Mutating a minibinder against a Comatulida TPRKB-like protein

The target is the EKC/KEOPS complex subunit TPRKB-like from Comatulida: MEFVKHFKVQTFADFMVSLALFGNVENAEEVKKHIGSGNIDAAILSPDLVADPFQVLVATNKAIYNQKNGKLKTRSVNSEILYNISPSKNIGESFKLFSFQNDAKYLLVVLLDDKENEKLGILKTRIVGDLISLENLANISDTDRIKKIYKIQEEELQCSSLVDSIVSRIATKEVT

The starting design is a 77-residue minibinder: MEFTEEEKEFIEIAEEAVERKRKKTKKKFKKVSSEDQAKFLAFLESLDEDSAEQILEFLYLAIENGRFGSFIFILRF

In silico complex, binder last:
């Protein structure tokens, strides 16, 4: 059973974005140290405010675009994903919202151009936990908190899906 | 840069894939009401080139993932 989802994000290149969800994580603090020391080439988020894989894909596409054009607002393409997915234009607030806690039990991982699962293989040796289906996002995410941070009104959800409301805000953040 | 024949063929296939996606996006856009088309084009014209390009990349990504509602909702401003 395959739990890793692969997405293509650039139109004429065989570029790939891989999403993986880990549950029953026992060593989140150790994982955070590996990120800080540059030993992990991935974006790792708390899934608490992630409603759907497409939300991450939109933020990632923006990060790849900014990297290619020399317009990163943060230090790396991986950190740019955390900034882009956030409704806040404040980098610190964005990391506070979408980073994971030292005692996190779920980690959502974004891997860029991991065609042979090399980066995933390394992560599996670094994360003490289980690779679980992305369908679990529906049960993990805090929908009320998502609506609050993205400032999504209930009237809006009568005319659009939650995911559409979120990604539209991500896509237009820099021009609104 | 000098490419092998296999590399040249791959480049051509990739360029055709990009053009196909652009045509698909234009086809979907033409099905939107004239009023909404005008609103979207006016929005794009208000943006600098890089911002407009990023919005178009979002539109492409949304259509390819069956998220047509995301396109309509972007017209909210």
């Amino acid at each position: 059973m395959e739990f890793v989802k692969h997405f293509k994000v650039q139109t004429f290149a065989d570029f790939m974005v891989s999403l993986a969800l880990f549950g029953n994580v026992e060593n989140a603090e150790e994982v955070k140290k590996h990120i800080g020391s540059g030993n992990i080439d991935a974006a790792i988020l708390s899934p608490d405010l992630v409603a759907d894989p497409f939300q991450v894909l939109v933020a990632t596409n923006k990060a790849i675009y900014n990297q290619k054009n020399g317009k990163l607002k943060t230090r790396s393409v991986n950190s740019e994903i955390l900034y882009n997915i956030s409704p806040s234009k404040n980098i610190g607030e964005s990391f506070k919202l979408f980073s994971f806690q030292n005692d996190a039990k779920y980690l959502l991982v974004v891997l860029l151009d991991d065609k042979e699962n090399e980066k995933l293989g390394i992560l599996k040796t670094r994360i003490v936990g289980d690779l679980i289906s992305l369908e679990n996002l529906a049960n993990i995410s805090d929908t009320d908190r998502i609506k609050k941070i993205y400032k999504i009104q209930e009237e809006e959800l009568q005319c659009s899906s939650l995911v559409d409301s979120i990604v539209s805000r991500i896509a237009t953040k820099e021009v609104t | 840069m000098e490419f092998t024949e296999e590399e040249k063929e791959f480049i051509e296939i990739a360029e055709e894939a990009v053009e196909r996606k652009r045509k698909k996006t234009k086809k979907k856009f033409k099905k939107v009401s004239s009023e909404d088309q005008a609103k979207f084009l006016a929005f794009l014209e208000s943006l600098d080139e890089d911002s407009a390009e990023q919005i178009l990349e979002f539109l492409y990504l949304a259509i390819e993932n069956g998220r047509f509602g995301s396109f309509i909702f972007i017209l909210r401003f």

The site is mostly helical. The binder lays its third helix across a surface formed by target F54, L57, V58, N61 and Y65, with target D52 and K71 offering charges at the edges. Its fourth helix meets the target's stretch from E156 to T172, and its first touches the target loop bearing T11 and F12.

All structures and binding effects here are inferred by computation, not observed. Each candidate is made from the template, meaning the best design so far, and is compared with it.

The first candidate combines L61A in helix 3 with I74T in helix 4, and it is a poorer predicted binder. In the template, binder L61 lies against target F54, L57, V58 and N61, while binder I74 rests on target T172. The mutant cannot be placed reliably, so lost hydrophobic surface is only a plausible explanation, and neither mutation can be singled out.

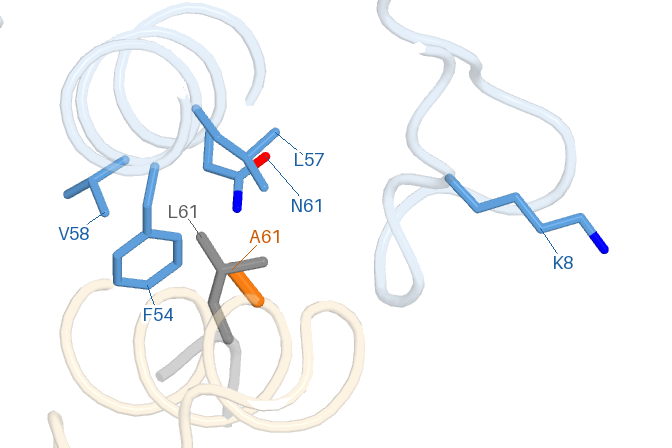
L61A near target F54, L57, V58 and N61, with the old side chain in gray, the new one in orange and target residues in blue. Dashes in these pictures mark polar contacts in a single prediction; some don't hold up in repeat predictions, and the text doesn't count them.

With V18Y in helix 1, predicted binding is essentially unchanged. The valine touches target T11 and F12, the tyrosine only F12. The larger ring seems to find nothing extra on this loop, and the template keeps valine.

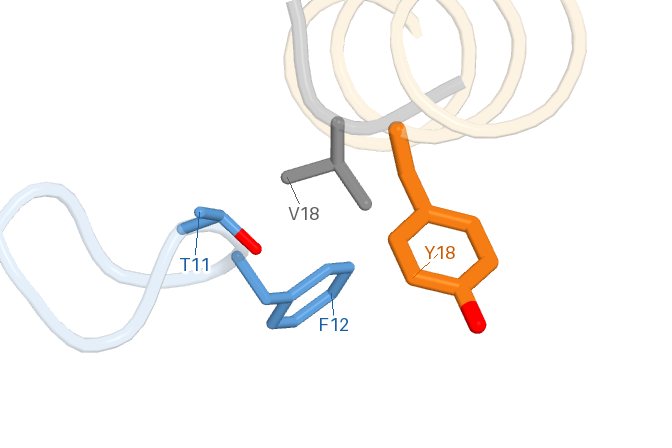
V18Y beside target T11 and F12.

Pairing D50N in helix 3 with F73A in helix 4 leaves the modelled interaction about as strong as before. The neutral asparagine gives up a salt bridge to target K71. The alanine reaches only target D164, where the ring spanned E156, S160, S165 and S168, and binder F43 also leaves target V175. The contacts do not explain why these losses cost so little. Neither mutation is kept.

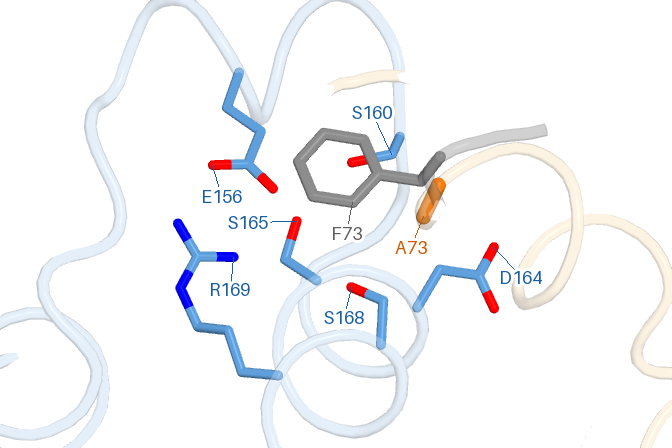
F73A with target E156, S160, D164, S165 and S168.

I74V, in helix 4, makes no appreciable difference to predicted binding. Valine is a carbon shorter but still branched and hydrophobic, and here it stays on target T172 while also meeting S168. The starting design remains the template.

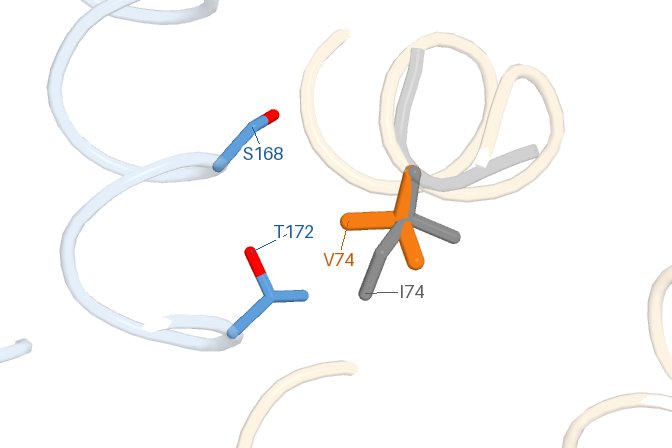
I74V next to target S168 and T172.

The next candidate carries F43R in helix 2 and N65F in helix 3, and the modelled interaction gets stronger. Binder N65 touched only target F54, whereas the phenylalanine also reaches L57 and the strand residues F7 and V9, a nonpolar patch well suited to an aromatic ring. Binder R43 replaces a nonpolar contact with target V175 by a hydrogen bond to its backbone.

The surroundings adjust too. Binder A14 and K21 leave the target's T11–F12 loop, while binder E57 meets F12 and binder L61 trades target L57 for T11. Binder E64 gains a hydrogen bond to the backbone of target Q10. Filling the patch is an attractive explanation, but the mutations are not tested separately. Both enter the template.

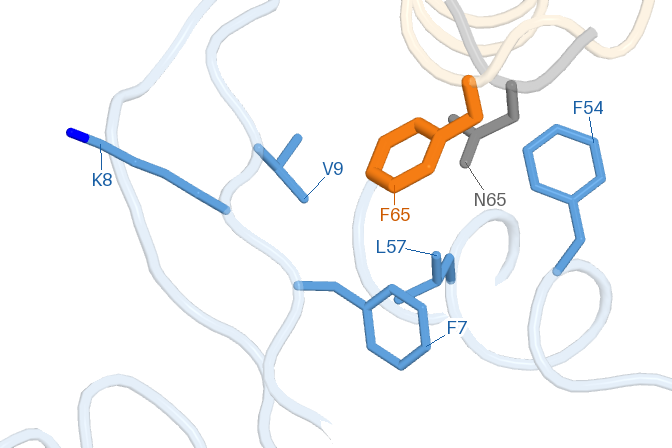
N65F among target F7, V9, F54 and L57.

A62S, in helix 3, is predicted to impair binding and is dropped. Either side chain only grazes target F54, and binder R67 even gains a contact with target V163, so the contacts offer no clear cause. Serine's polarity or lower helix propensity may be responsible.

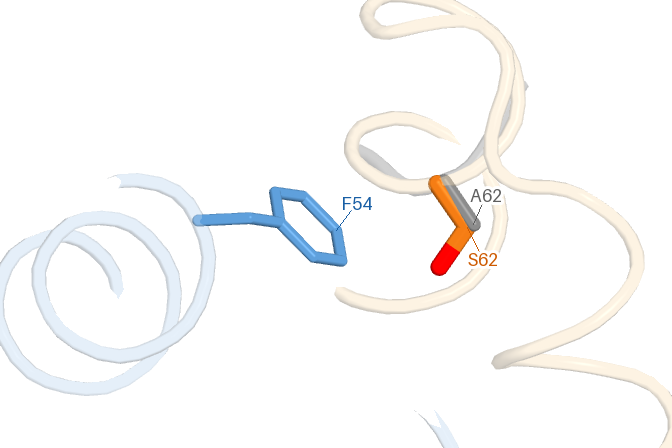
A62S beside target F54.

Putting I55E and L61E together into helix 3 gives a far poorer predicted binder. In the template, binder I55 leans on target T172, and binder L61 sits among target T11, F54, V58 and N61. No dependable bound arrangement emerges for the mutant. Burying carboxylates without a positive partner is probably costly, though the share of each is unknown.

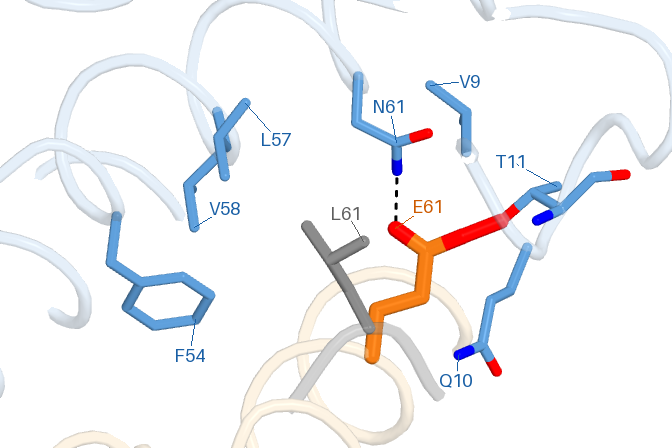
L61E with target T11, F54, L57, V58 and N61.

I74V returns, now on the template containing R43 and F65, and the modelled interaction gets weaker. The valine only brushes target S168 and T172. Binder Q54 and R67 gain polar contacts with target N66 and D164, but binder L61, E64 and F65 lose their respective holds on target T11, Q10 and V9. A shortening tolerated in the starting design apparently matters once the binder sits differently, so isoleucine stays.

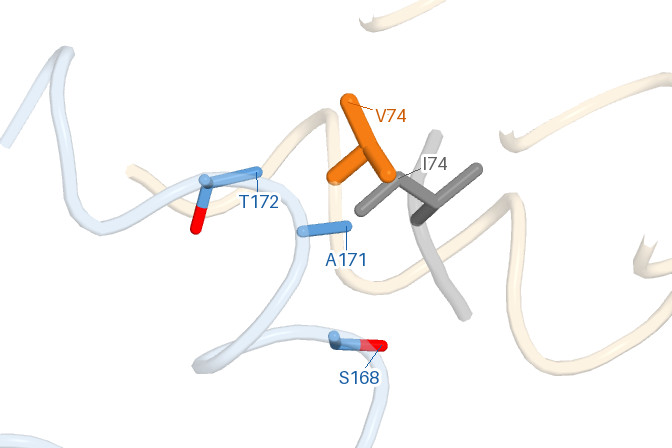
I74V near target S168, A171 and T172.

E57T, in helix 3, is predicted to improve binding greatly. Both side chains contact target F12, and a small, uncharged threonine may suit that ring better than a carboxylate does. The conspicuous changes are elsewhere, however. In a binder loop, K27 now hydrogen-bonds to the backbone of target L157, while K28 forms a backbone-to-backbone hydrogen bond with target Q158 and settles against C159. Binder F77 loses touch with target V175. I read this as a reseating of the binder that engages the loop. This candidate becomes the template.

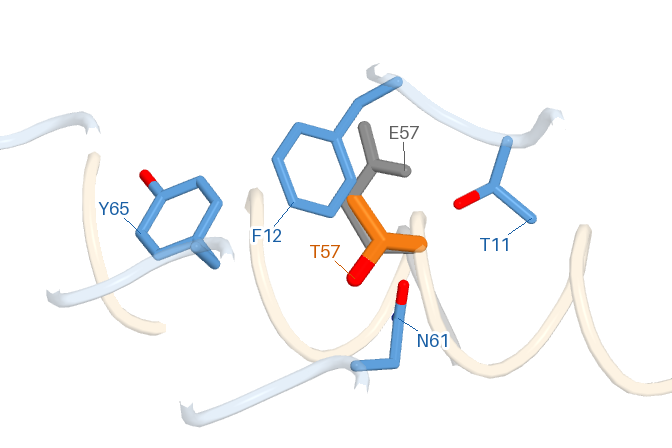
E57T with target T11, F12, N61 and Y65.

Combining E64Q in helix 3 with I74V in helix 4 weakens the modelled interaction. The glutamine keeps the hydrogen bond to the backbone of target Q10 and adds one to that of K8, as an amide that both donates and accepts can do. But the valine has no lasting contact with the target, and binder K27 and K28 lose their hydrogen bonds. The effect of E64Q alone remains unknown, and the pair is discarded.

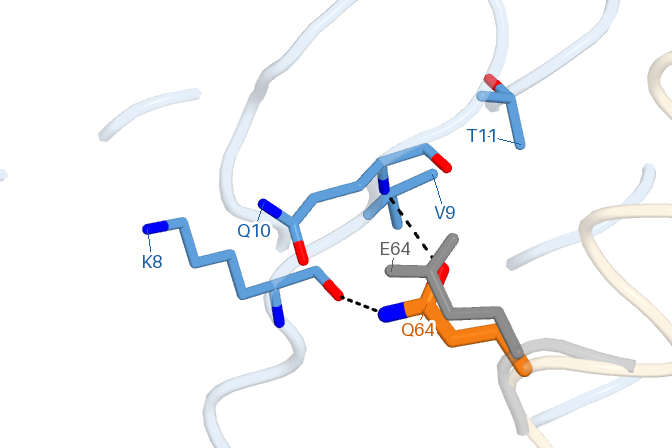
E64Q along target K8, V9, Q10 and T11.

F77L, at the binder's C-terminus, yields a much poorer predicted binder. Leucine still meets target T172, as the phenylalanine did, and new contacts appear, including a hydrogen bond from binder T57 to target N61. Yet binder K27 and K28 lose their grip on target L157, Q158 and C159. The phenyl ring may help hold the orientation that this loop needs.

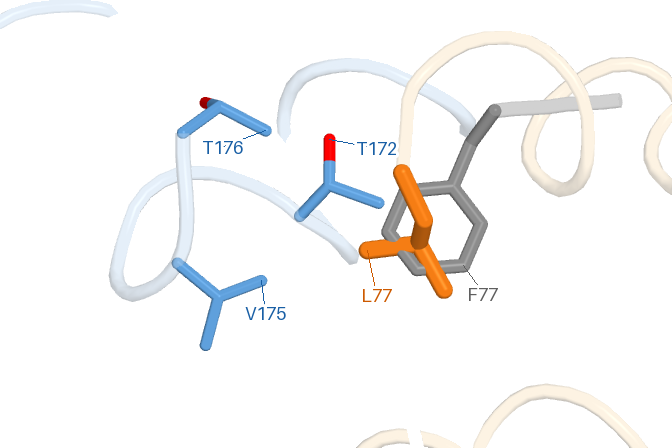
F77L near target T172, V175 and T176.

With Y60I in helix 3, the modelled interaction gets weaker. Both residues lie against target T11, and the evident loss is a remote one, between binder K28 and target C159. The flat tyrosine may support the fit better than a β-branched side chain, and it is retained.

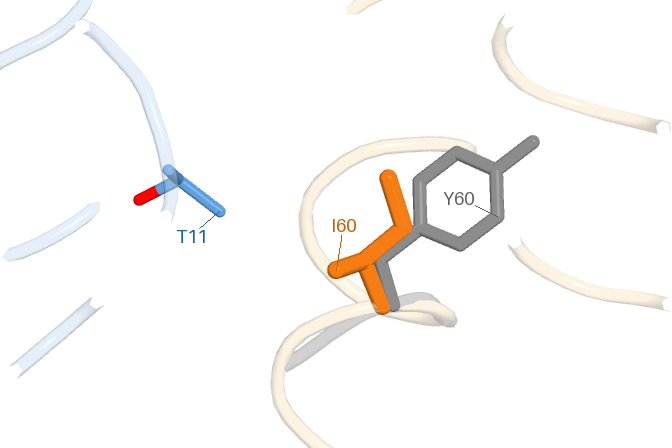
Y60I beside target T11.

A62S in helix 3 and F77L at the terminus are together predicted to impair binding severely. The serine, like the alanine, hardly reaches target F54, and the leucine now only skims target S168 and T172. Binder T57 bonds to target N61, but the hydrogen bonds from binder K27 and K28 disappear. Each mutation was unfavorable alone, and there is no sign of compensation.

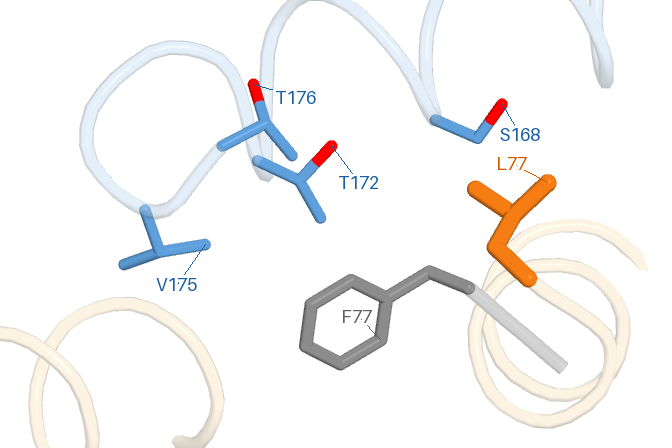
F77L with target S168, T172, V175 and T176.

G69R, in helix 4, makes the modelled interaction far weaker. The glycine sits just within reach of target D164, so one might expect a salt bridge from arginine, but it finds no stable partner on the target. Binder K28 releases target Q158 and C159, and binder E64 loses its hydrogen bond to target Q10. Possibly a long side chain cannot fit here without shifting the binder.

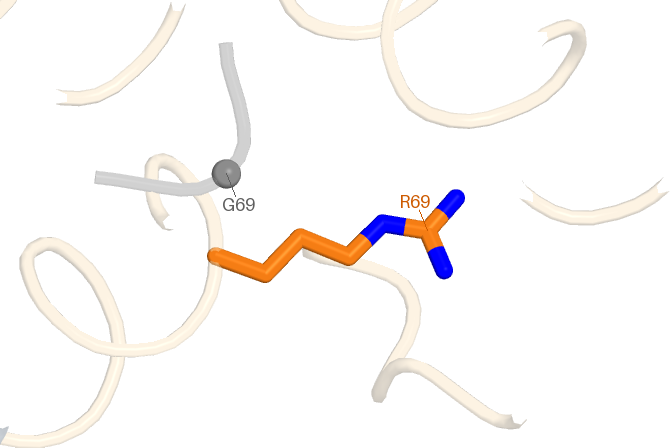
G69R, with the old binder laid onto the new pose and no target residue close enough to draw.

F77Y adds a hydroxyl to the terminal ring, and the result is a far poorer predicted binder. The ring moves from target T172 to R169. As with leucine, binder T57 gains a bond to target N61 while binder K27 and K28 lose hydrogen bonds. Neither hydrophobicity nor aromaticity alone seems sufficient, which suggests that the particular shape and nonpolar tip of phenylalanine matter.

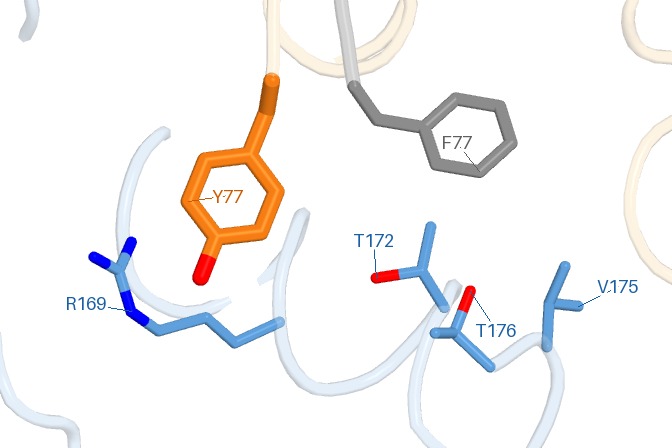
F77Y among target R169, T172, V175 and T176.

The best design overall carries F43R, N65F and E57T. It is a far better predicted binder than the start, with a confidently modelled interface, and its sequence is: MEFTEEEKEFIEIAEEAVERKRKKTKKKFKKVSSEDQAKFLARLESLDEDSAEQILTFLYLAIEFGRFGSFIFILRF

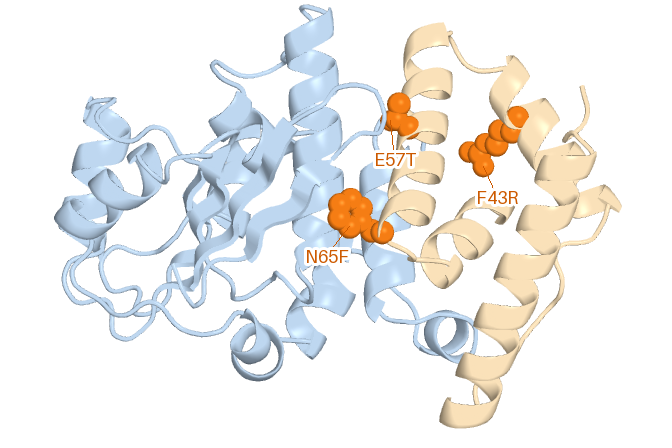
The final complex, with the target in pale blue, the binder in pale orange and the side chains from F43R, E57T and N65F as orange spheres.

Against this target, the predictions favor a hydrophobic face on binder helix 3. F58 covers target V58, V167 and A171, L61 sits by target F54 and V58, and F65, introduced together with R43, reaches target F7 and V9. Beside target T11 and F12, they prefer tyrosine to isoleucine at binder position 60 and, strongly, threonine to glutamate at 57. Polar contacts ring this core: binder D50 and R67 pair with target K71 and D52, although the former bridge appears dispensable in the starting design, and binder E64 bonds to the backbone of target Q10.

The predictions also favor keeping binder K27 and K28 against the target backbone from L157 to S160, and the nonpolar binder residues I55, I74 and F77 around target T172. They disfavor acids placed together at binder 55 and 61, serine at 62, arginine at 69, a shorter side chain at 74 in the improved designs, and leucine or tyrosine at 77. Several of these mutations disturb contacts far from where they sit, so each change is best judged across the whole modelled interface.